Nanobody substitutions against a Fido domain-containing protein

The target is a bacterial Fido domain-containing protein: MKYLSIEEILILHEYQINTYGGKAGIQDLRMLESAVFRPQTTFDGKDLYETVFEKAVALLFSIIKNHPFVDGSKRTGLHAAITFLELNGHDIAATDSKLVKLGLDITSNLFDEKRAVEILRGF

The starting binder is a nanobody, numbered sequentially along its chain: EVQLVESGGGLVQPGGSLRLSCAASGFTFIPLFMSWVRQAPGKGLEWVATIDLLGRKTYYVDSVKGRFTISRDNAKKSLYLQMNSLRAEDTAVYYCARGRYYAGADPRGTNFDHRGQGTLVTVSS

Predicted structure:
Amino acid sequence: MKYLSIEEILILHEYQINTYGGKAGIQDLRMLESAVFRPQTTFDGKDLYETVFEKAVALLFSIIKNHPFVDGSKRTGLHAAITFLELNGHDIAATDSKLVKLGLDITSNLFDEKRAVEILRGF
Amino acid sequence: EVQLVESGGGLVQPGGSLRLSCAASGFTFIPLFMSWVRQAPGKGLEWVATIDLLGRKTYYVDSVKGRFTISRDNAKKSLYLQMNSLRAEDTAVYYCARGRYYAGADPRGTNFDHRGQGTLVTVSS
């Protein structure tokens, strides 16, 4: 399992800000650290998130919900989750509209992580 | 599906220049790192250059430093290699590749998960 580092997440964030706009900066570094390492969380010596897709959704939800950046947390979370899947052998073909809808639905608390795994697998 | 398509190869005299292009498609987001690798006739793959997502960090094999420039256009999902002052030893099939650079990895290498069909560069009188 290959995980994204904080430095790689920061590269993704800077790209999103440069490309689509918004204010740069980290709003809460501890919340960023927490979100980036959440896919590696263990309980009783075992991974809490077992599959690649479960780990990707954990990363996505944590970046969106923790709000670690001044701007661009949704876009960065989506970019990070897709990059994580690709790094681990899962190329995802999603339209911009499907990604925007997924991000908005997560922000609006319309479904839980299990439902997001189903959606992401269906892309 | 992920596709990488190289172009711009050809026959050129020593001291000449060529610009290679690579069109990337099928990625939802552009790759964090992209690389050029080459294979001379009868030889193994040699890493040539790597560029990060922001175009801020670039890396080159020593034999091409000062002669080759890697660049990318993220809006066009394209990777480029400007090759100047070409030498006979630069003769090879050139491939673009999605880099597998991540925290603690060496950005210099041929460890990649996707590459194109290649474009032939021949440097000869």

Every structure and binding outcome here comes from prediction, and none has been measured.

In which direction does L32H, in the binder's CDR1, shift predicted affinity? Sharply downward, so the starting design remains the reference, the best design so far. Binder L32 rests against target E8, whereas the histidine candidate cannot be placed on the target with confidence. A polar ring is probably a poor replacement for an aliphatic side chain here.

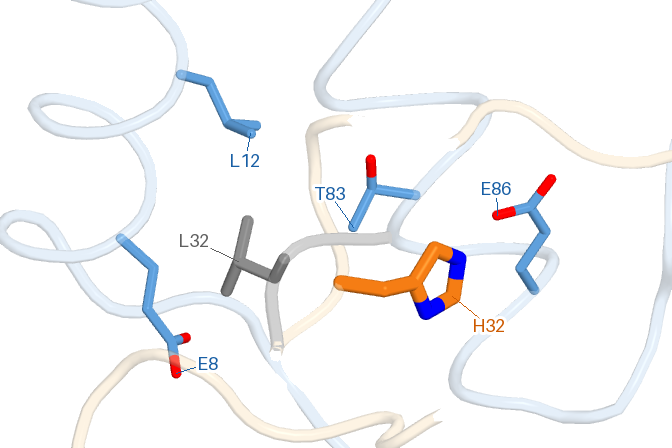
L32H is overlaid on the reference pose near target E8, L12, T83 and E86, with the old side chain gray, the new one orange and target residues blue. These views use one predicted model apiece and draw its polar contacts as dashes; the text counts only contacts that most of the models share.

Is binding impaired by T58I+A103Y? No, predicted binding is enhanced, and this candidate becomes the reference. Binder position 58, in CDR2, makes no lasting contact before or after. In CDR3, A103 touches target S5, while Y103 lies against target E7, E8 and I11 and keeps the backbone hydrogen bond to E8. The broader packing may outweigh a new approach of like charges, binder D113 and target D91, but neither substitution is tested alone.

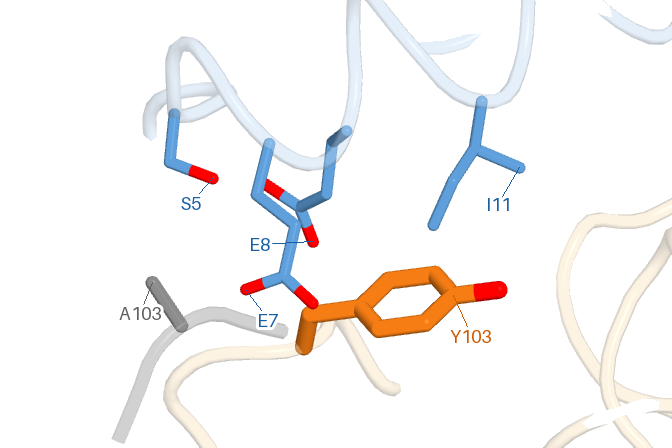
A103Y is shown with target S5, E7, E8 and I11.

Is I30Q deleterious to binding? Yes, it is predicted to be severely deleterious, and the reference stands. Binder I30, in CDR1, lies beside target Y15, and with glutamine no reliable binding arrangement emerges. The aromatic ring seems to prefer a nonpolar neighbour to an amide that needs hydrogen-bond partners.

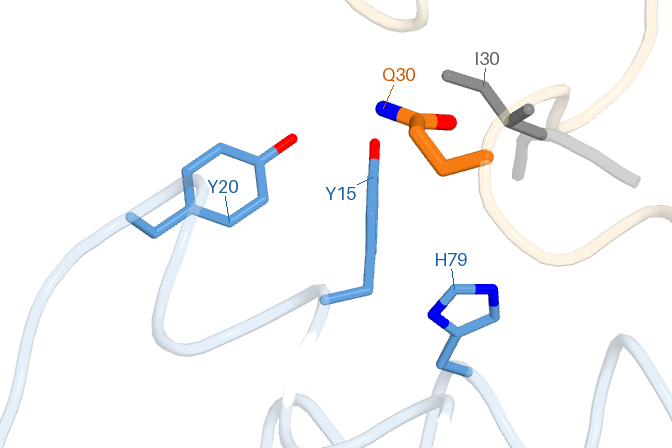
I30Q is overlaid on the reference pose near target Y15, Y20 and H79.

What happens to binding if L54F is introduced? Predicted binding decreases greatly, so leucine stays. Binder L54, in CDR2, fits against I11, E14 and Y15 along a target helix, but the phenylalanine candidate has no dependable pose. Both side chains are hydrophobic, which suggests that the trouble is the size or shape of the phenyl ring.

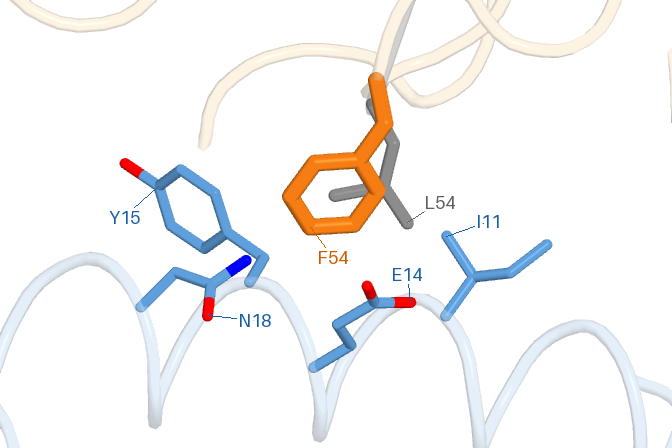
L54F is shown with target I11, E14, Y15 and N18.

Would Y103K count as an affinity-maturing change? Yes, it raises predicted affinity and joins the reference. Binder Y103 gives up its contacts with target E7, E8 and I11, and lysine finds no steady partner. Elsewhere, binder L32 gains packing against target I11, binder F33 meets target E8, and binder R100 hydrogen-bonds to the backbone of target Y3. The benefit may come from this resettling, or from a positive charge in the vicinity of an acidic surface.

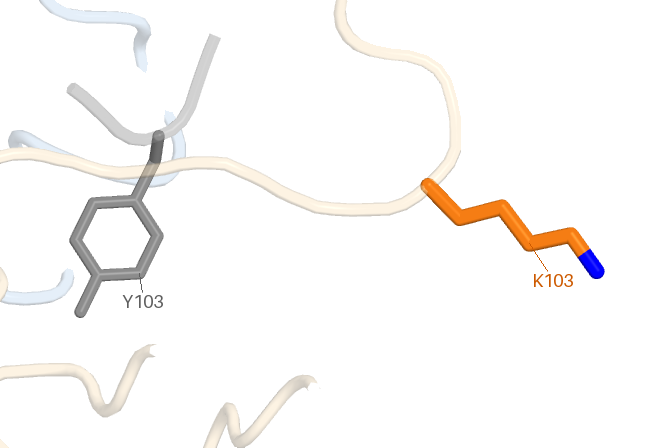
Y103K is shown with the previous binder overlaid on the new pose and no target residue near enough to draw.

Does F29L+F33H make a stronger binder, a weaker binder or no change? A far weaker binder, by prediction, and neither substitution is kept. In CDR1, F29 sits among target L78, H79, I82 and L99, while F33 leans on target E8. With both replaced, the binder's placement becomes uncertain. Losing two phenyl rings plausibly removes important packing, though the blame cannot be divided between them.

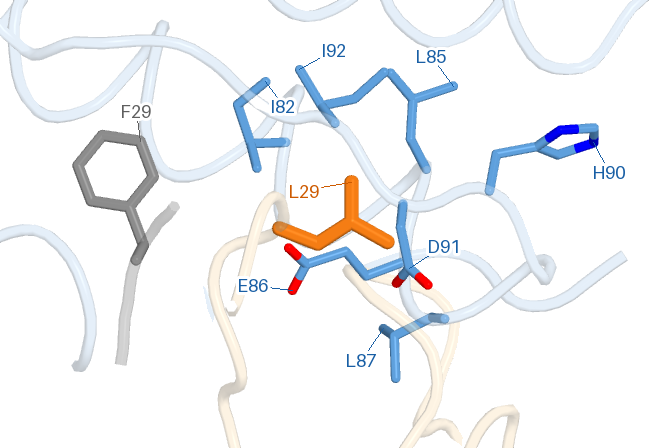
F29L is overlaid on the reference pose near target I82, L85, E86, D91 and I92.

Which way does I30P move affinity? Upward in the prediction, and proline is carried forward. In the reference, binder I30 only grazes target Y15 and H79, whereas P30 settles against Y15. Binder R100 meanwhile loses its hydrogen bond to target Y3 and a salt bridge to target E8. Proline often packs well against aromatic rings and also restricts the backbone, and either effect could outweigh those losses.

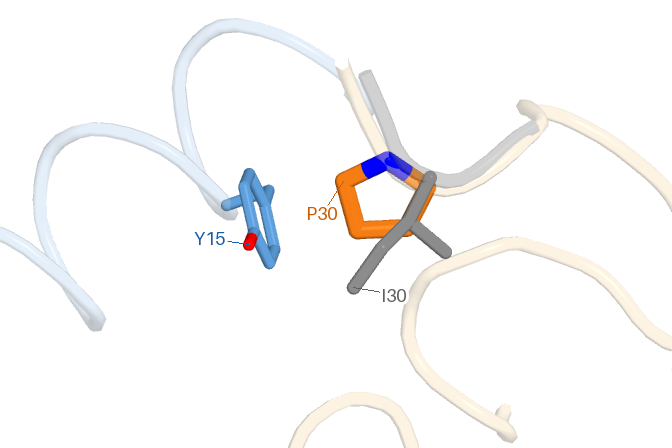
I30P is shown with target Y15.

Does L32E impair binding? Yes, modelled binding is badly impaired, and the reference is unchanged. Binder L32 now nestles among target E8, I11, L12 and T83, and the glutamate candidate yields no convincing complex. Glutamate would put a negative charge in a partly hydrophobic site beside target E8. Together with L32H, this points to a need for a nonpolar side chain.

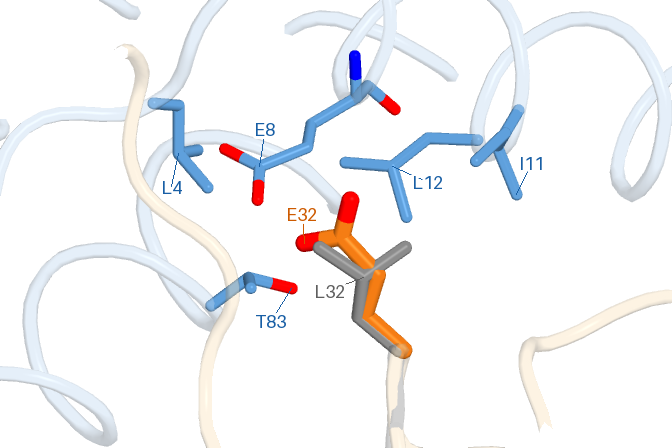
L32E is overlaid on the reference pose near target L4, E8, I11, L12 and T83.

Is L54H+R98N deleterious? Yes, it lowers predicted binding and is set aside. Binder H54 keeps leucine's contacts with target I11, E14 and Y15 and adds a hydrogen bond to the I11 backbone. In CDR3, however, N98 loses the salt bridges that R98 makes with target E86 and D91, although binder R100 regains one with target E8. The lost charge pairing is a plausible cause, but histidine may contribute too.

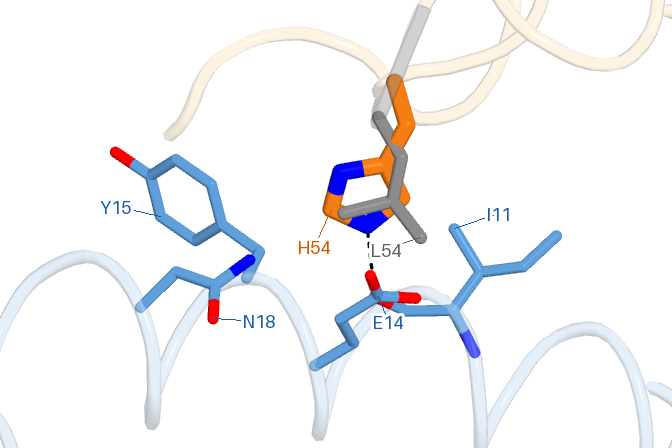
L54H is shown with target I11, E14, Y15 and N18.

If F33Y is introduced, what happens to binding? Predicted binding stays about level, so the reference keeps phenylalanine. Binder Y33 preserves the packing against target E8 and adds a hydrogen bond to it. Such a bond may bring little net gain, because both groups can already bond to water.

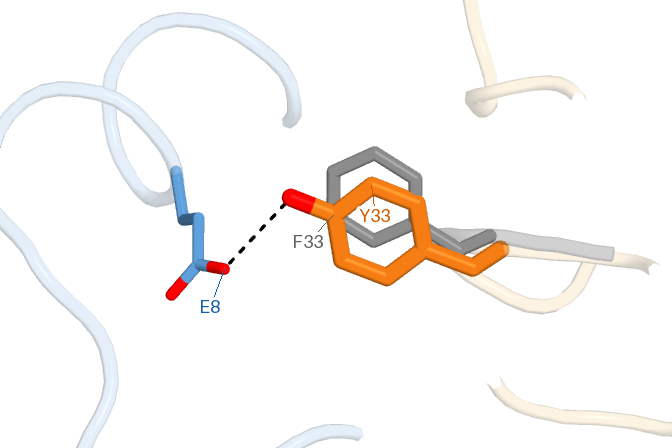
F33Y is shown with target E8.

Would T28F be considered affinity-maturing? No, computed affinity stays roughly flat, and threonine remains. Binder T28, in CDR1, hydrogen-bonds to the backbone of target I92 and A94, while F28 instead lies against target D96 and L99. Binder F29 loses its own contact with L99, and binder R100 gains a salt bridge to target E8. The gains and losses appear to cancel.

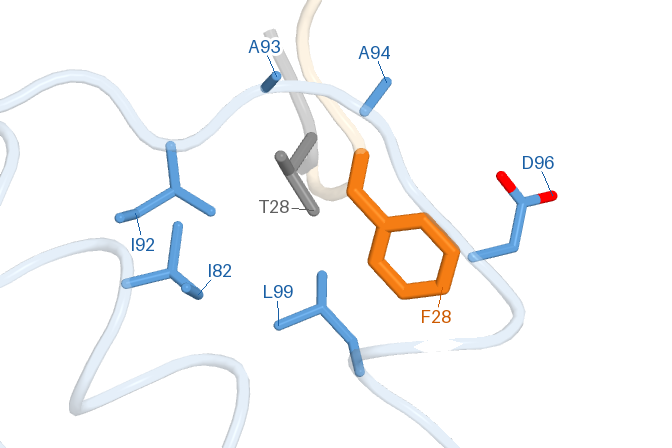
T28F is shown with target I82, I92, A94, D96 and L99.

Where does F27Y+Y102H belong: stronger, weaker or unchanged? Predicted binding is essentially unchanged, and the reference holds. Binder position 27, in CDR1, only brushes target E86 with either ring. In CDR3, H102 loses the faint contact of Y102 with target E8, while binder R100 pairs with that glutamate. Both substituted positions seem peripheral.

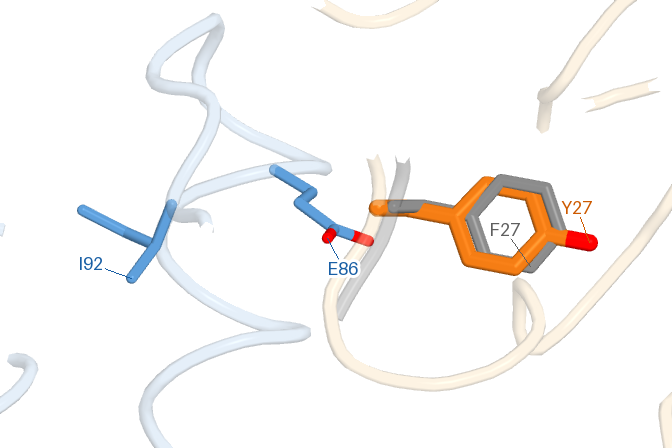
F27Y is shown with target E86 and I92.

In which direction does P30W+D52I shift affinity? Steeply downward, as predicted, and the pair is dropped. Binder P30 rests on target Y15, and binder D52, in CDR2, just reaches target I11. The candidate has no trustworthy pose. Tryptophan may be too bulky for the space proline fills, but an effect of isoleucine on CDR2 cannot be excluded.

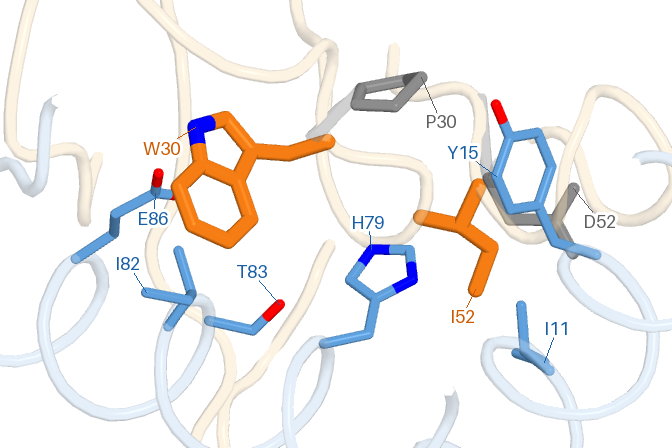
P30W+D52I is overlaid on the reference pose near target I11, Y15, H79, I82, T83 and E86.

Is binding impaired by L54I? No, predicted binding is about preserved, and the reference stays as it is. Binder I54 covers the same target residues as leucine: I11, E14 and Y15. Binder N74 gains contact with target Y15 and binder R100 pairs with target E8, while binder V2 leaves target D91. An aliphatic side chain of equal size apparently serves as well.

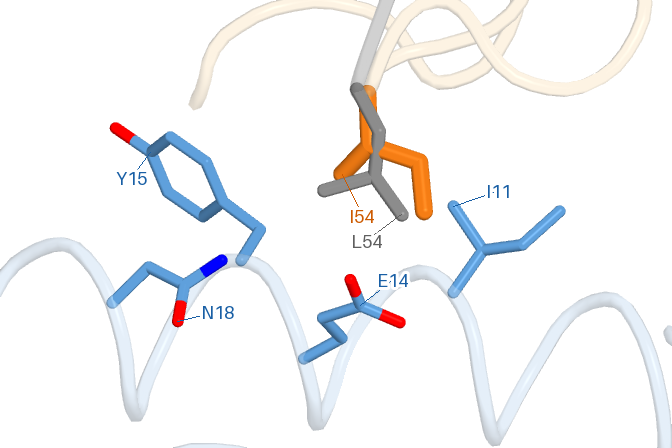
L54I is shown with target I11, E14, Y15 and N18.

Is P107F deleterious to binding? No, it is predicted to be roughly neutral, and it is not adopted. Neither proline nor phenylalanine at this CDR3 position makes sustained contact with the target. Extra hydrophobic surface presumably offers little when it has nothing to meet.

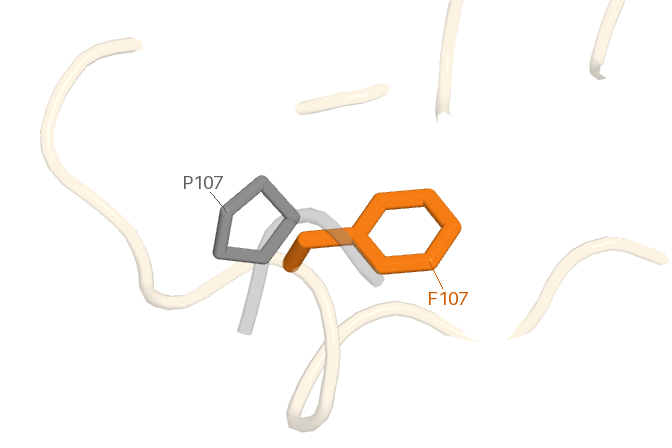
P107F is shown with no target residue near enough to draw.

What happens to binding on introducing L54R? It is expected to decrease, so leucine is retained. Binder R54 forms a salt bridge with target E14 and lies along E14, Y15 and N18, but it loses leucine's contact with target I11. The charge pair may not repay that hydrophobic loss, especially as binder R56 already pairs with target E14 in the reference.

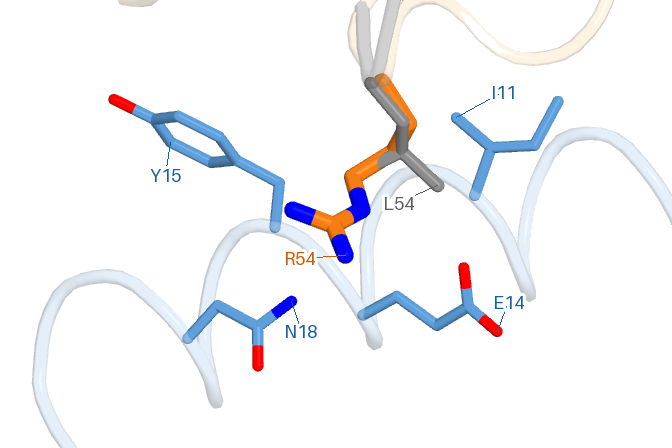
L54R is shown with target I11, E14, Y15 and N18.

Would F33Y+A105E mature affinity? No, modelled affinity stays about flat, and neither substitution is carried forward. Binder Y33 again adds a hydrogen bond to its packing against target E8. Position 105, in CDR3, has no steady target partner as alanine or glutamate, which fits an outcome like that of F33Y alone.

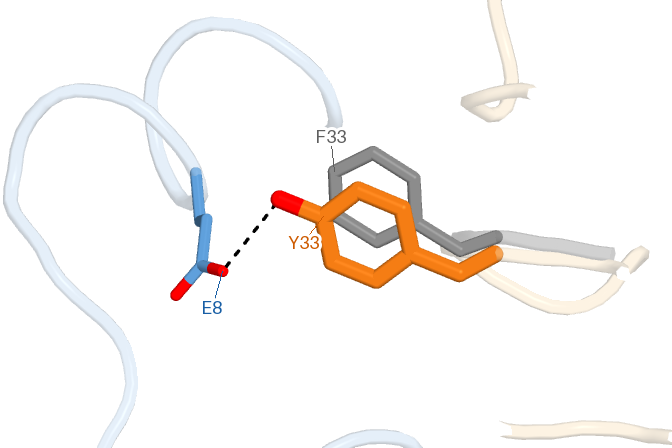
F33Y, from F33Y+A105E, is shown with target E8.

Does F29Y give a stronger binder, a weaker one or no change? No appreciable change is predicted, and the reference keeps phenylalanine. Binder Y29 sits against target H79, I82 and L99 just as F29 does. The shared aromatic ring probably does the work, with the hydroxyl merely tolerated.

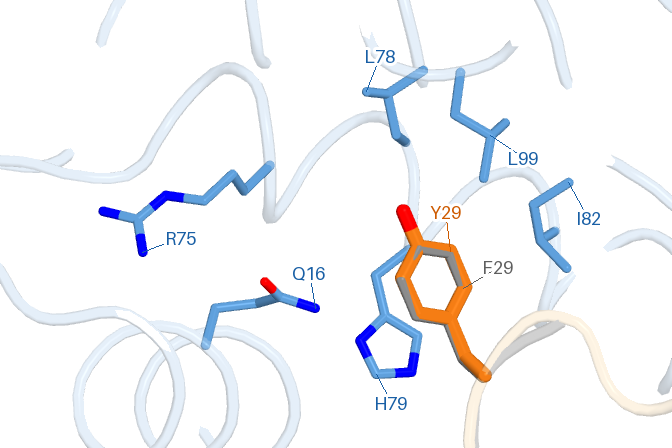
F29Y is shown with target Q16, R75, L78, H79, I82 and L99.

The best design of the series carries I30P+T58I+A103K relative to the start, and it is predicted to bind far better, with a confidently modelled interface: EVQLVESGGGLVQPGGSLRLSCAASGFTFPPLFMSWVRQAPGKGLEWVATIDLLGRKIYYVDSVKGRFTISRDNAKKSLYLQMNSLRAEDTAVYYCARGRYYKGADPRGTNFDHRGQGTLVTVSS

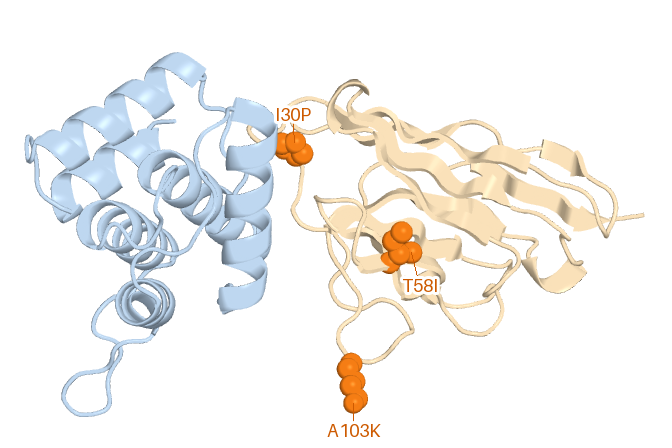
The final complex is shown with the target pale blue, the binder pale orange and the side chains that differ from the start as orange spheres.

The predictions favor a binder that covers the target helix bearing I11, L12 and Y15 with compact nonpolar side chains: proline at binder position 30, leucine at 32, and leucine or isoleucine at 54, alongside the unvaried L53. They also favor keeping phenylalanine or tyrosine at binder position 29, against target H79, I82 and L99, and at position 33, against target E8.

Around this packing, the favored design meets acidic target residues with arginines. Binder R56 pairs with target E14, binder R98 with target E86 and D91, and binder R115 with target D91, although no candidate isolates their contributions. At binder position 103, lysine is preferred to tyrosine despite having no steady contact. Position 28 accepts either threonine's hydrogen bonds or phenylalanine's packing, and the substitutions tried at 27, 102, 105 and 107 make little difference.

The predictions argue against glutamine at binder position 30, histidine or glutamate at 32, and phenylalanine or arginine at 54. Less certainly, because the evidence comes from paired substitutions, they also discourage great bulk at 30, replacing both phenyl rings at 29 and 33, and removing the positive charge at 98.